The target is a capsid protein from Lactococcus.

Target sequence: MANDFLECLTTSINDIPGLKMKAVMNYPDETESLGVYALPGGRISGGDMLGRVKMTLNFEIAIHTKSIEIANNTMWEISKVLGDLSLDIPSQNGSYEFESLEPEAPSLNERDEKGWYLFILDLTATIITNKGEIANG

Starting binder sequence: SEARVELGANTTVTVRLDDRTAVLTVRQVDGDIYRVTATITDGDDEFDGDTFIGTATNLRAFLEGLLNNDLAFRHYVERQRRRSLRRQ

The predicted pose of the binder on its target:
């Protein structure tokens, strides 16, 4: 079964009360948008005798908007919720066990000449998943 | 139109936009775990991107994002350039 962590992460973000826009599982487009997507990096650490592995995976949340206020408020609220020590993001299909999520502080990545801001928030997730065979896509 | 990626044991994806090219090589490591290496050309500069380890779902979404979204690709290249400079 396919690993559903990115979907579950996105759902957890979209369950945050008062969020101004819905996050999509993709990089933001040229309009006002909020996106969640995988980043390069990550590592495999540890395995057990039953073929389970601990993985560190990197993700980024990005908001594309002309409003610095919306960018700030949205990204700091997401960071606060995802940084809560009691956070849990359980799989909906049993493809992983959630261990932890560590958000970094949001930061302004760029502002273009048309007045669009791109704020980013990088995340490191630790999950435990099965190894072994080629997964179905 | 929308590009799709199927991950095999070895898959190469090339993304081009203007004078930027990324050649991403995907190798299956173990089961649903894949490793990506990248060579990026940005104008006259050539550098390696970060190694990427992830699941098939994560990597397919990432690669399709680069292929289908010009903002995503520009951001990926710029991010990888900054990271390459920090490693040197």
């Amino acid at each position: 079964m396919a690993n559903d962590f990115l979907e579950c992460l996105t759902t957890s973000i979209n369950d945050i009360p008062g969020l101004k826009m819905k996050a999509v599982m993709n990089y933001p487009d040229e309009t006002e948008s909020l996106g969640v997507y995988a980043l390069p990096g990550g590592r495999i650490s540890g395995g057990d005798m039953l073929g389970r592995v601990k993985m560190t995976l990197n993700f980024e949340i990005a908001i594309h908007t002309k409003s610095i206020e919306i960018a700030n408020n949205t990204m700091w609220e997401i960071s606060k919720v995802l940084g809560d020590l009691s956070l849990d993001i359980p799989s909906q299909n049993g493809s992983y066990e959630f261990e932890s999520l560590e958000p970094e502080a949001p930061s302004l990545n760029e502002r273009d000449e048309k007045g669009w801001y791109l704020f980013i928030l990088d995340l490191t997730a630790t999950i435990i998943t099965n190894k072994g065979e080629i997964a179905n896509g | 139109s929308e590009a799709r990626v199927e991950l095999g044991a070895n898959t190469t994806v090339t993304v081009r936009l203007d004078d930027r090219t990324a050649v991403l090589t995907v190798r299956q490591v173990d089961g649903d775990i894949y490793r990506v290496t990248a060579t990026i050309t940005d104008g006259d500069d050539e550098f390696d991107g970060d190694t990427f380890i992830g699941t098939a779902t994560n990597l397919r979404a990432f690669l399709e994002g680069l292929l289908n979204n010009d903002l995503a690709f520009r951001h990926y290249v710029e991010r990888q350039r900054r990271r390459s400079l920090r490693r040197q």

All structures and changes in binding described here come from computation, and none has been measured.

The first design carries Asp50Glu and is probably a better binder. The starting binder cannot be placed reliably on the target, whereas the edited one settles with Glu50, in a loop, against the target's Pro40 and Gly41. The charge is unchanged, so the longer side chain may simply reach this surface more easily. This design becomes the incumbent.

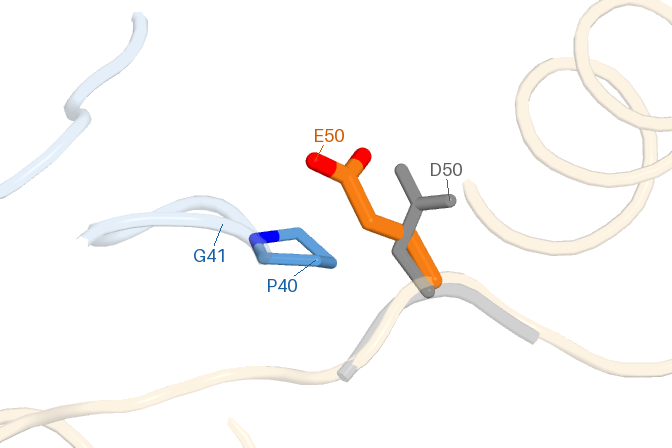
Asp50Glu beside the target's Pro40 and Gly41, with the old side chain in gray, the new one in orange and target residues in blue. Here and below, any dashes link polar atoms that lie close in one sampled model; some don't hold up in repeat predictions, and the text doesn't count them.

With Phe52Pro, the binder is predicted to hold the target less firmly. Phe52, in the fifth strand, lies across the target's Ala38, Leu39 and Pro40, and with proline the model finds no dependable binding arrangement. Proline lacks a backbone NH and fits strands poorly, so it may distort this segment as well as remove the ring. The incumbent stays.

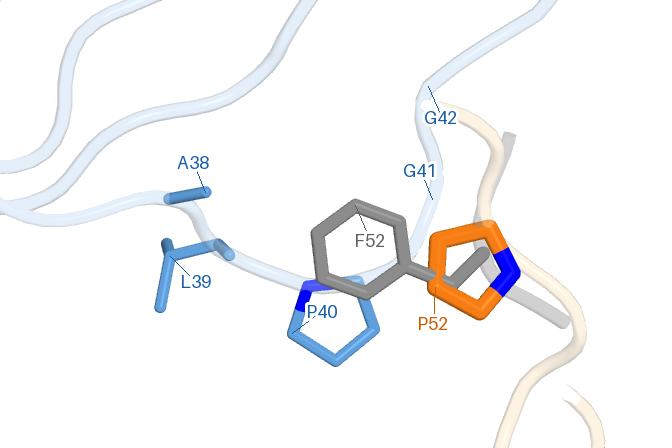
Phe52Pro with target residues Ala38 to Gly42.

Together, Ile53Leu and His75Tyr seem to diminish predicted affinity. In the incumbent, Ile53 forms a backbone hydrogen bond with the target's Gly41 and touches its Ile44, while His75, in the second helix, rests on the target's Tyr27 and hydrogen-bonds to its Glu60. The edited binder has no reliable placement. Leucine favors strands less than isoleucine, and tyrosine is larger than histidine, but either edit could be responsible. Both are discarded.

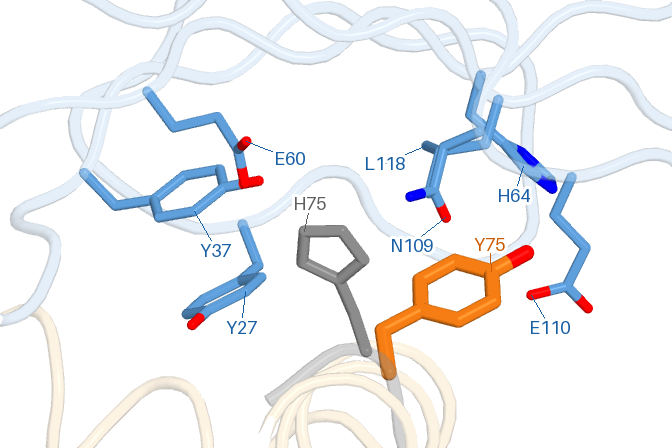
His75Tyr among target residues including Tyr27, Glu60 and His64.

The Asp30Phe form of the binder is expected to grip the target far more tightly. Asp30, in the second strand, forms a salt bridge with the target's Lys131. Phenylalanine gives this up but keeps contact with the lysine and reaches the target's Ile44 and Val53. Elsewhere, the binder's Asn58 meets the target's Leu6, while its Ile33, Thr55 and Asn69 lose contacts. Removing a charge from beside a nonpolar patch may matter as much as adding the ring. This design is the new incumbent.

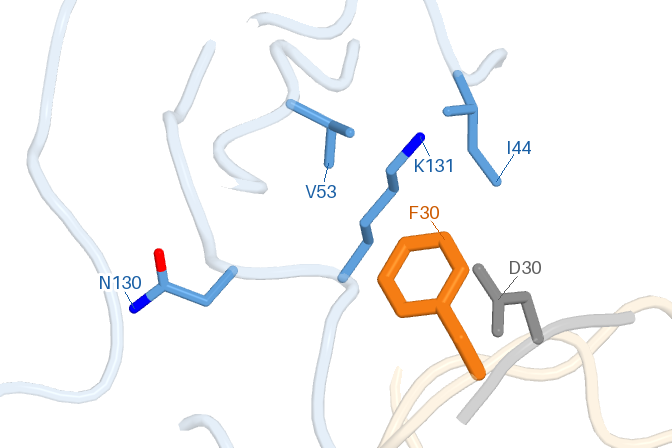
Asp30Phe near the target's Ile44, Val53 and Lys131.

Under Ile53His, predicted binding falls sharply. Histidine still touches the target's Ile44, but the backbone hydrogen bond moves from the target's Gly41 to Gly42. The binder's Glu50 and Thr51 also lose their hold on Gly41, and its Phe52 leaves the target's Ala38. The strand appears to slip, suggesting that the branched, nonpolar isoleucine helps keep it aligned. The incumbent is retained.

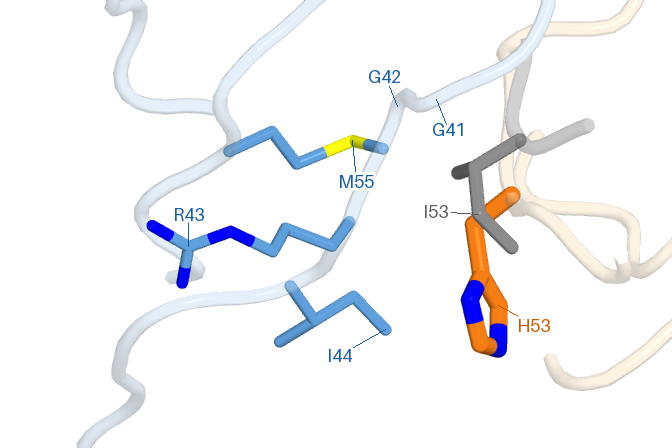
Ile53His with target residues Gly41 to Ile44 and Met55.

Val26Ala probably makes a better binder. Neither residue, at this position in the second strand, keeps any lasting contact with the target, and elsewhere the binder's Asn58 loses touch with the target's Phe59. The contacts do not explain the gain. The edit is carried forward.

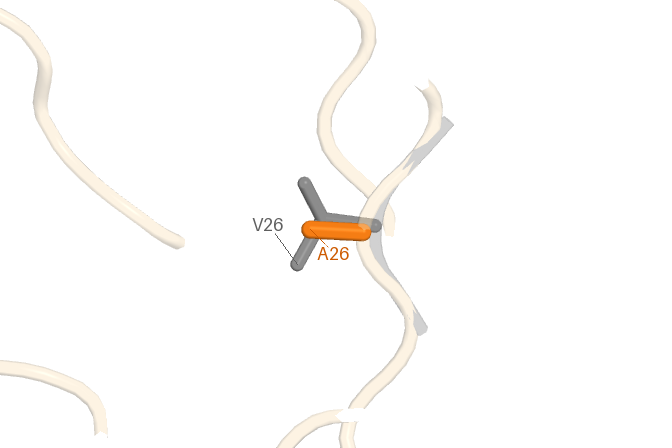
Val26Ala, with no target residue close enough to be drawn.

With Phe52Pro, now made in the updated incumbent, the modelled hold on the target is much weaker. The phenylalanine's contacts with the target's Ala38, Leu39 and Pro40 again give way to an uncertain placement. Gains elsewhere apparently cannot offset a proline in this strand, and the edit is dropped.

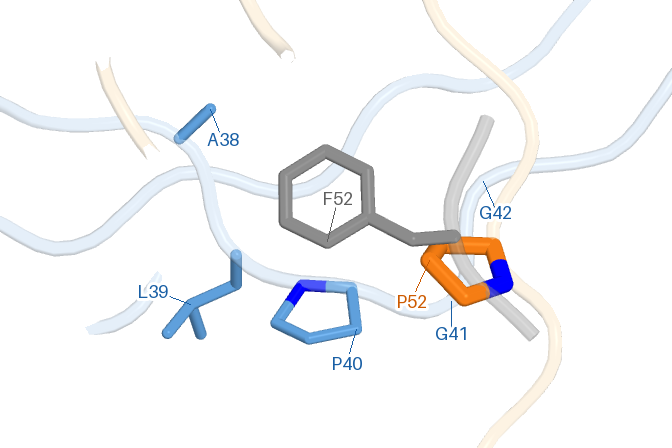
Phe52Pro alongside the target's Ala38, Leu39, Pro40, Gly41 and Gly42.

Gly65Met and Leu71Arg together seem to enhance predicted affinity greatly. Gly65, in the first helix, only grazes the target's Asn26, whereas methionine lies against Asn26, Tyr27 and Tyr37. In the second helix, Arg71 preserves leucine's contacts with the target's Tyr27 and Glu30 and adds hydrogen bonds to the backbone of its Pro28 and Asp29. A salt bridge from the binder's Arg74 to the target's Glu110 is lost. Methionine plausibly fills an empty space and arginine suits an acidic loop, but their contributions cannot be separated. Both enter the incumbent.

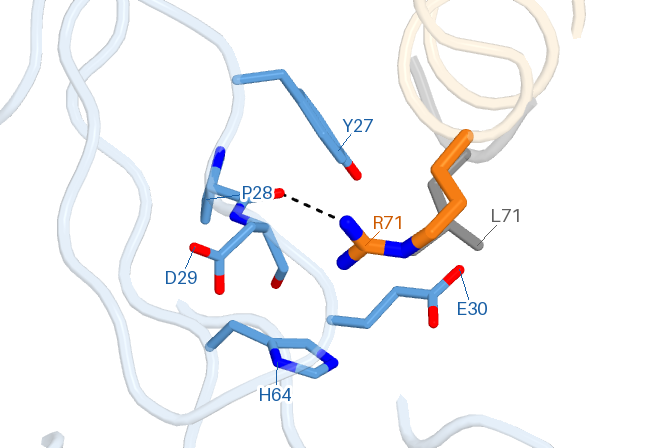
Leu71Arg beside target residues Tyr27 to Glu30 and His64.

The Thr51Val form is expected to grip the target about as tightly. This loop residue hydrogen-bonds to the target's Gly41 through its backbone, which valine does equally well. The threonine hydroxyl thus appears dispensable, and the incumbent stands.

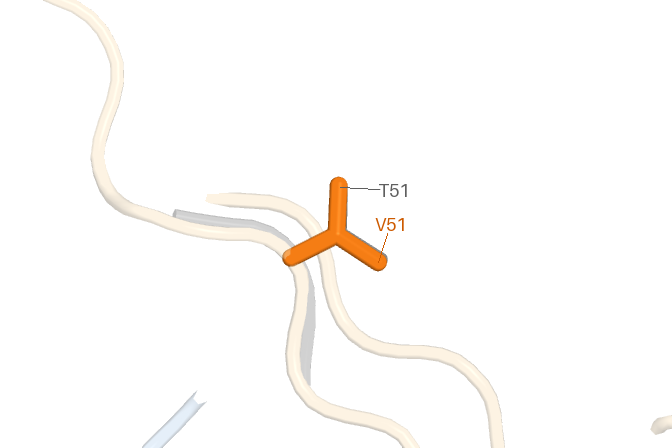
Thr51Val, with no target residue near enough to be shown.

When Asp32Asn and Phe52His are combined, predicted binding stays put. Loop position 32 merely brushes the target, at Asn3 before and Gly132 after. His52 loses the target's Ala38 but still covers Leu39 and Pro40, adding a hydrogen bond to the Leu39 backbone. A polar ring therefore seems tolerable here, at least in this pairing. Neither edit is kept.

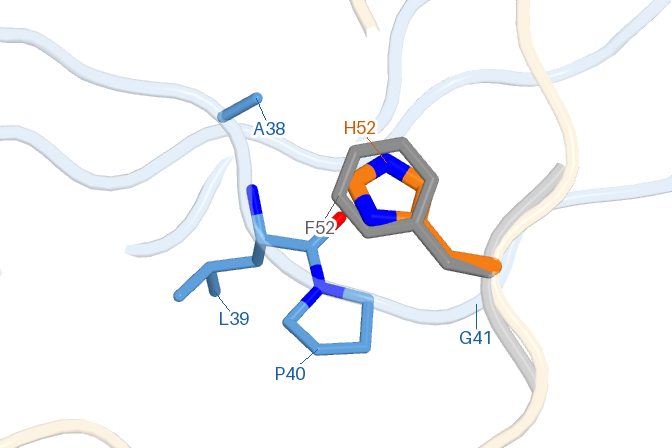
Phe52His with target residues Ala38 to Gly41.

Ile33Leu is probably a neutral change. Isoleucine, in the third strand, touches the target's Met55, and leucine extends this to Ile44 and Val53, while the binder's Asn58 loses the target's Ala38. Either aliphatic side chain seems adequate for this nonpolar patch, and the incumbent keeps isoleucine.

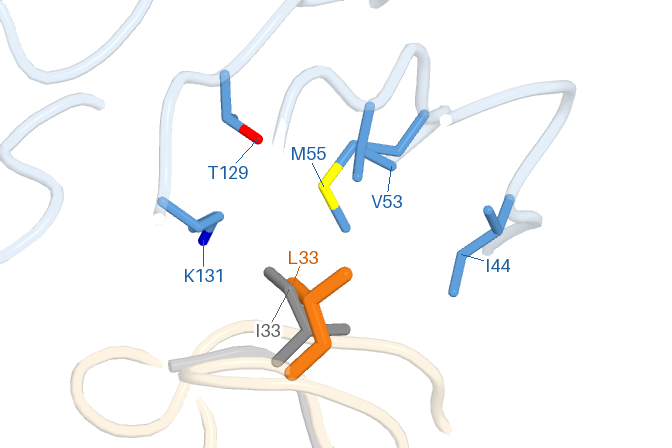
Ile33Leu near target residues including Ile44, Val53 and Met55.

With Asn58Ser, the binder is predicted to hold the target about as firmly. Asparagine, in the first helix, touches the target's Ala38 and Phe59, whereas serine touches Leu6, and the binder's Val29 and Phe30 pick up further contacts. Since the partners of position 58 shift readily between designs, it is probably not an anchor. The incumbent is unchanged.

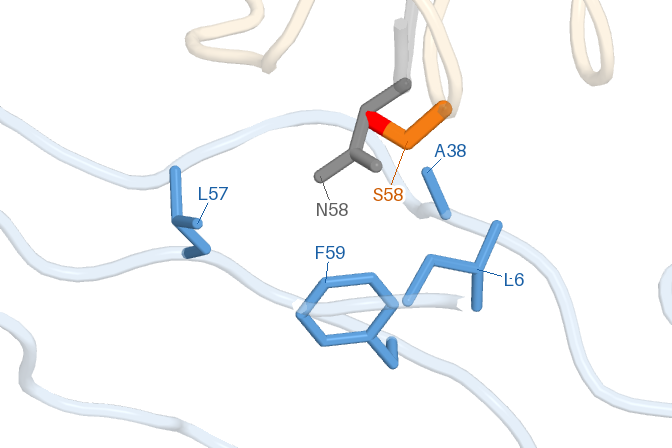
Asn58Ser among the target's Leu6, Ala38, Leu57 and Phe59.

Gln28Glu seems to leave predicted affinity intact. Glutamine, in the second strand, has only a glancing contact with the target's Ala135, and glutamate has no persistent partner. The added charge presumably sits too far out to matter, and the edit is not adopted.

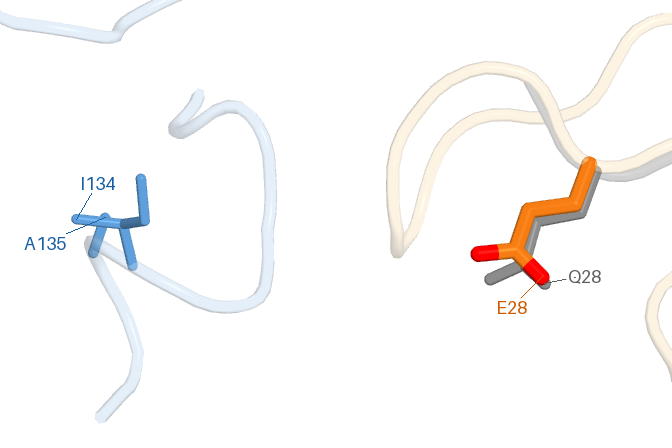
Gln28Glu near the target's Ile134 and Ala135.

The form carrying Glu50Lys and Arg71Gln is expected to grip about as tightly as the incumbent. Lys50 lies on the target's Pro40 and Gly41 just as glutamate does, consistent with length mattering more than charge. Gln71 keeps the target's Tyr27 but loses Glu30 and the hydrogen bonds to Pro28 and Asp29. Unless the edits offset each other, those bonds contribute little, which hints that Met65 supplies much of the earlier joint gain. The incumbent remains.

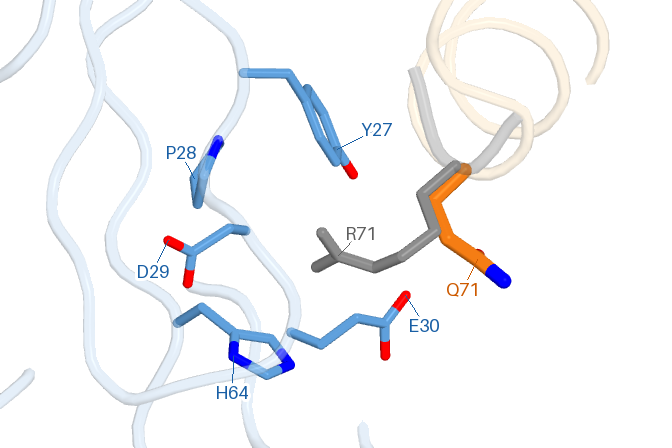
Arg71Gln beside the target's Tyr27, Pro28, Asp29, Glu30 and His64.

Under Phe30Asn, predicted binding holds level. Asparagine loses the target's Ile44 and only skims Val53 and Lys131, while the binder's Ile33 gains contact with that valine. Because a small uncharged residue does about as well as the ring, the benefit of Asp30Phe may come mainly from removing aspartate. The incumbent keeps phenylalanine.

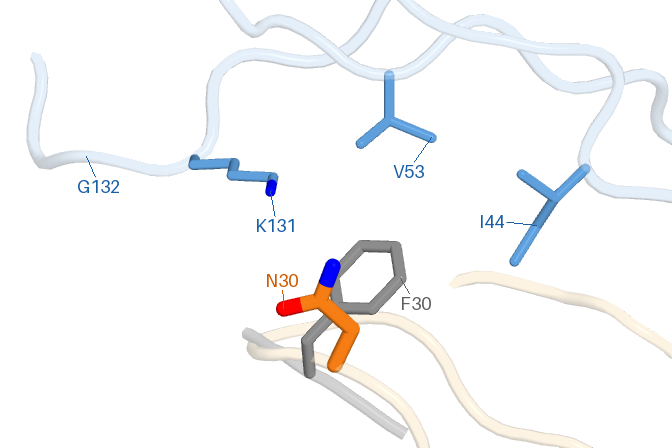
Phe30Asn with the target's Ile44, Val53, Lys131 and Gly132.

Met65Phe probably makes a far worse binder. Phenylalanine meets the same target residues as methionine, Asn26, Tyr27 and Tyr37, and elsewhere the binder's Asn58 loses the target's Phe59. These contacts hardly account for so large a drop, though a rigid ring may fit badly where a flexible chain can adapt. Methionine is retained.

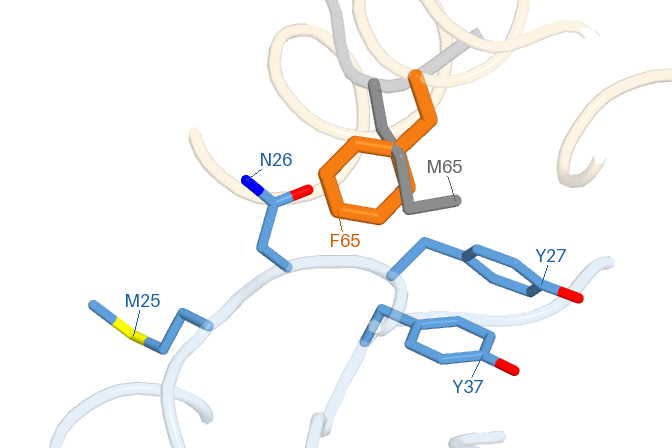
Met65Phe against the target's Met25, Asn26, Tyr27 and Tyr37.

The best design overall carries Val26Ala, Asp30Phe, Asp50Glu, Gly65Met and Leu71Arg. It has a confidently modelled interface and is predicted to bind far better than the starting design.

Final binder sequence: SEARVELGANTTVTVRLDDRTAVLTARQVFGDIYRVTATITDGDDEFDGETFIGTATNLRAFLEMLLNNDRAFRHYVERQRRRSLRRQ

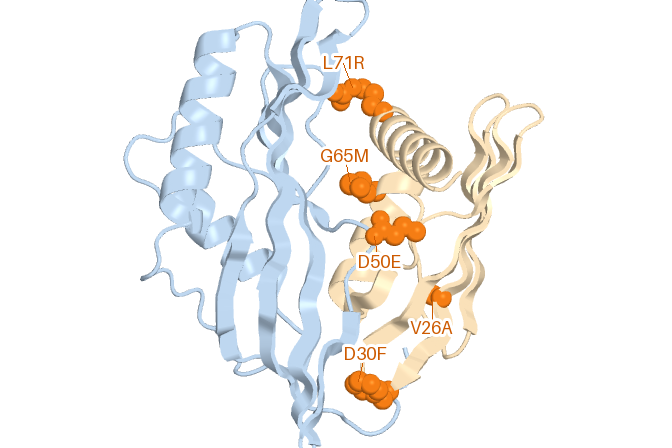
The whole final complex, with the target in pale blue, the binder in pale orange and side chains that differ from the start as orange spheres.

For this target, the predictions favor a binder whose residues 50 to 53 run along the target's Ala38 to Ile44, with backbone hydrogen bonds to Gly41. That segment does best with a long side chain at 50, a ring at 52 and isoleucine at 53. Around the target's Tyr27, the models favor flexible methionine at binder position 65, with arginine or possibly glutamine at 71. Nearby, the binder's His75 hydrogen-bonds to the target's Glu60, and its Arg79 forms salt bridges with Glu60 and Asp122, though neither is tested alone. Near the target's Ile44, Val53 and Met55, an uncharged residue at binder position 30 and an aliphatic one at 33 are suitable. Away from the interface, alanine is preferred to valine at 26.

The predictions argue against aspartate at binder positions 30 and 50, proline at 52, histidine at 53, phenylalanine at 65, and the pairing of Leu53 with Tyr75.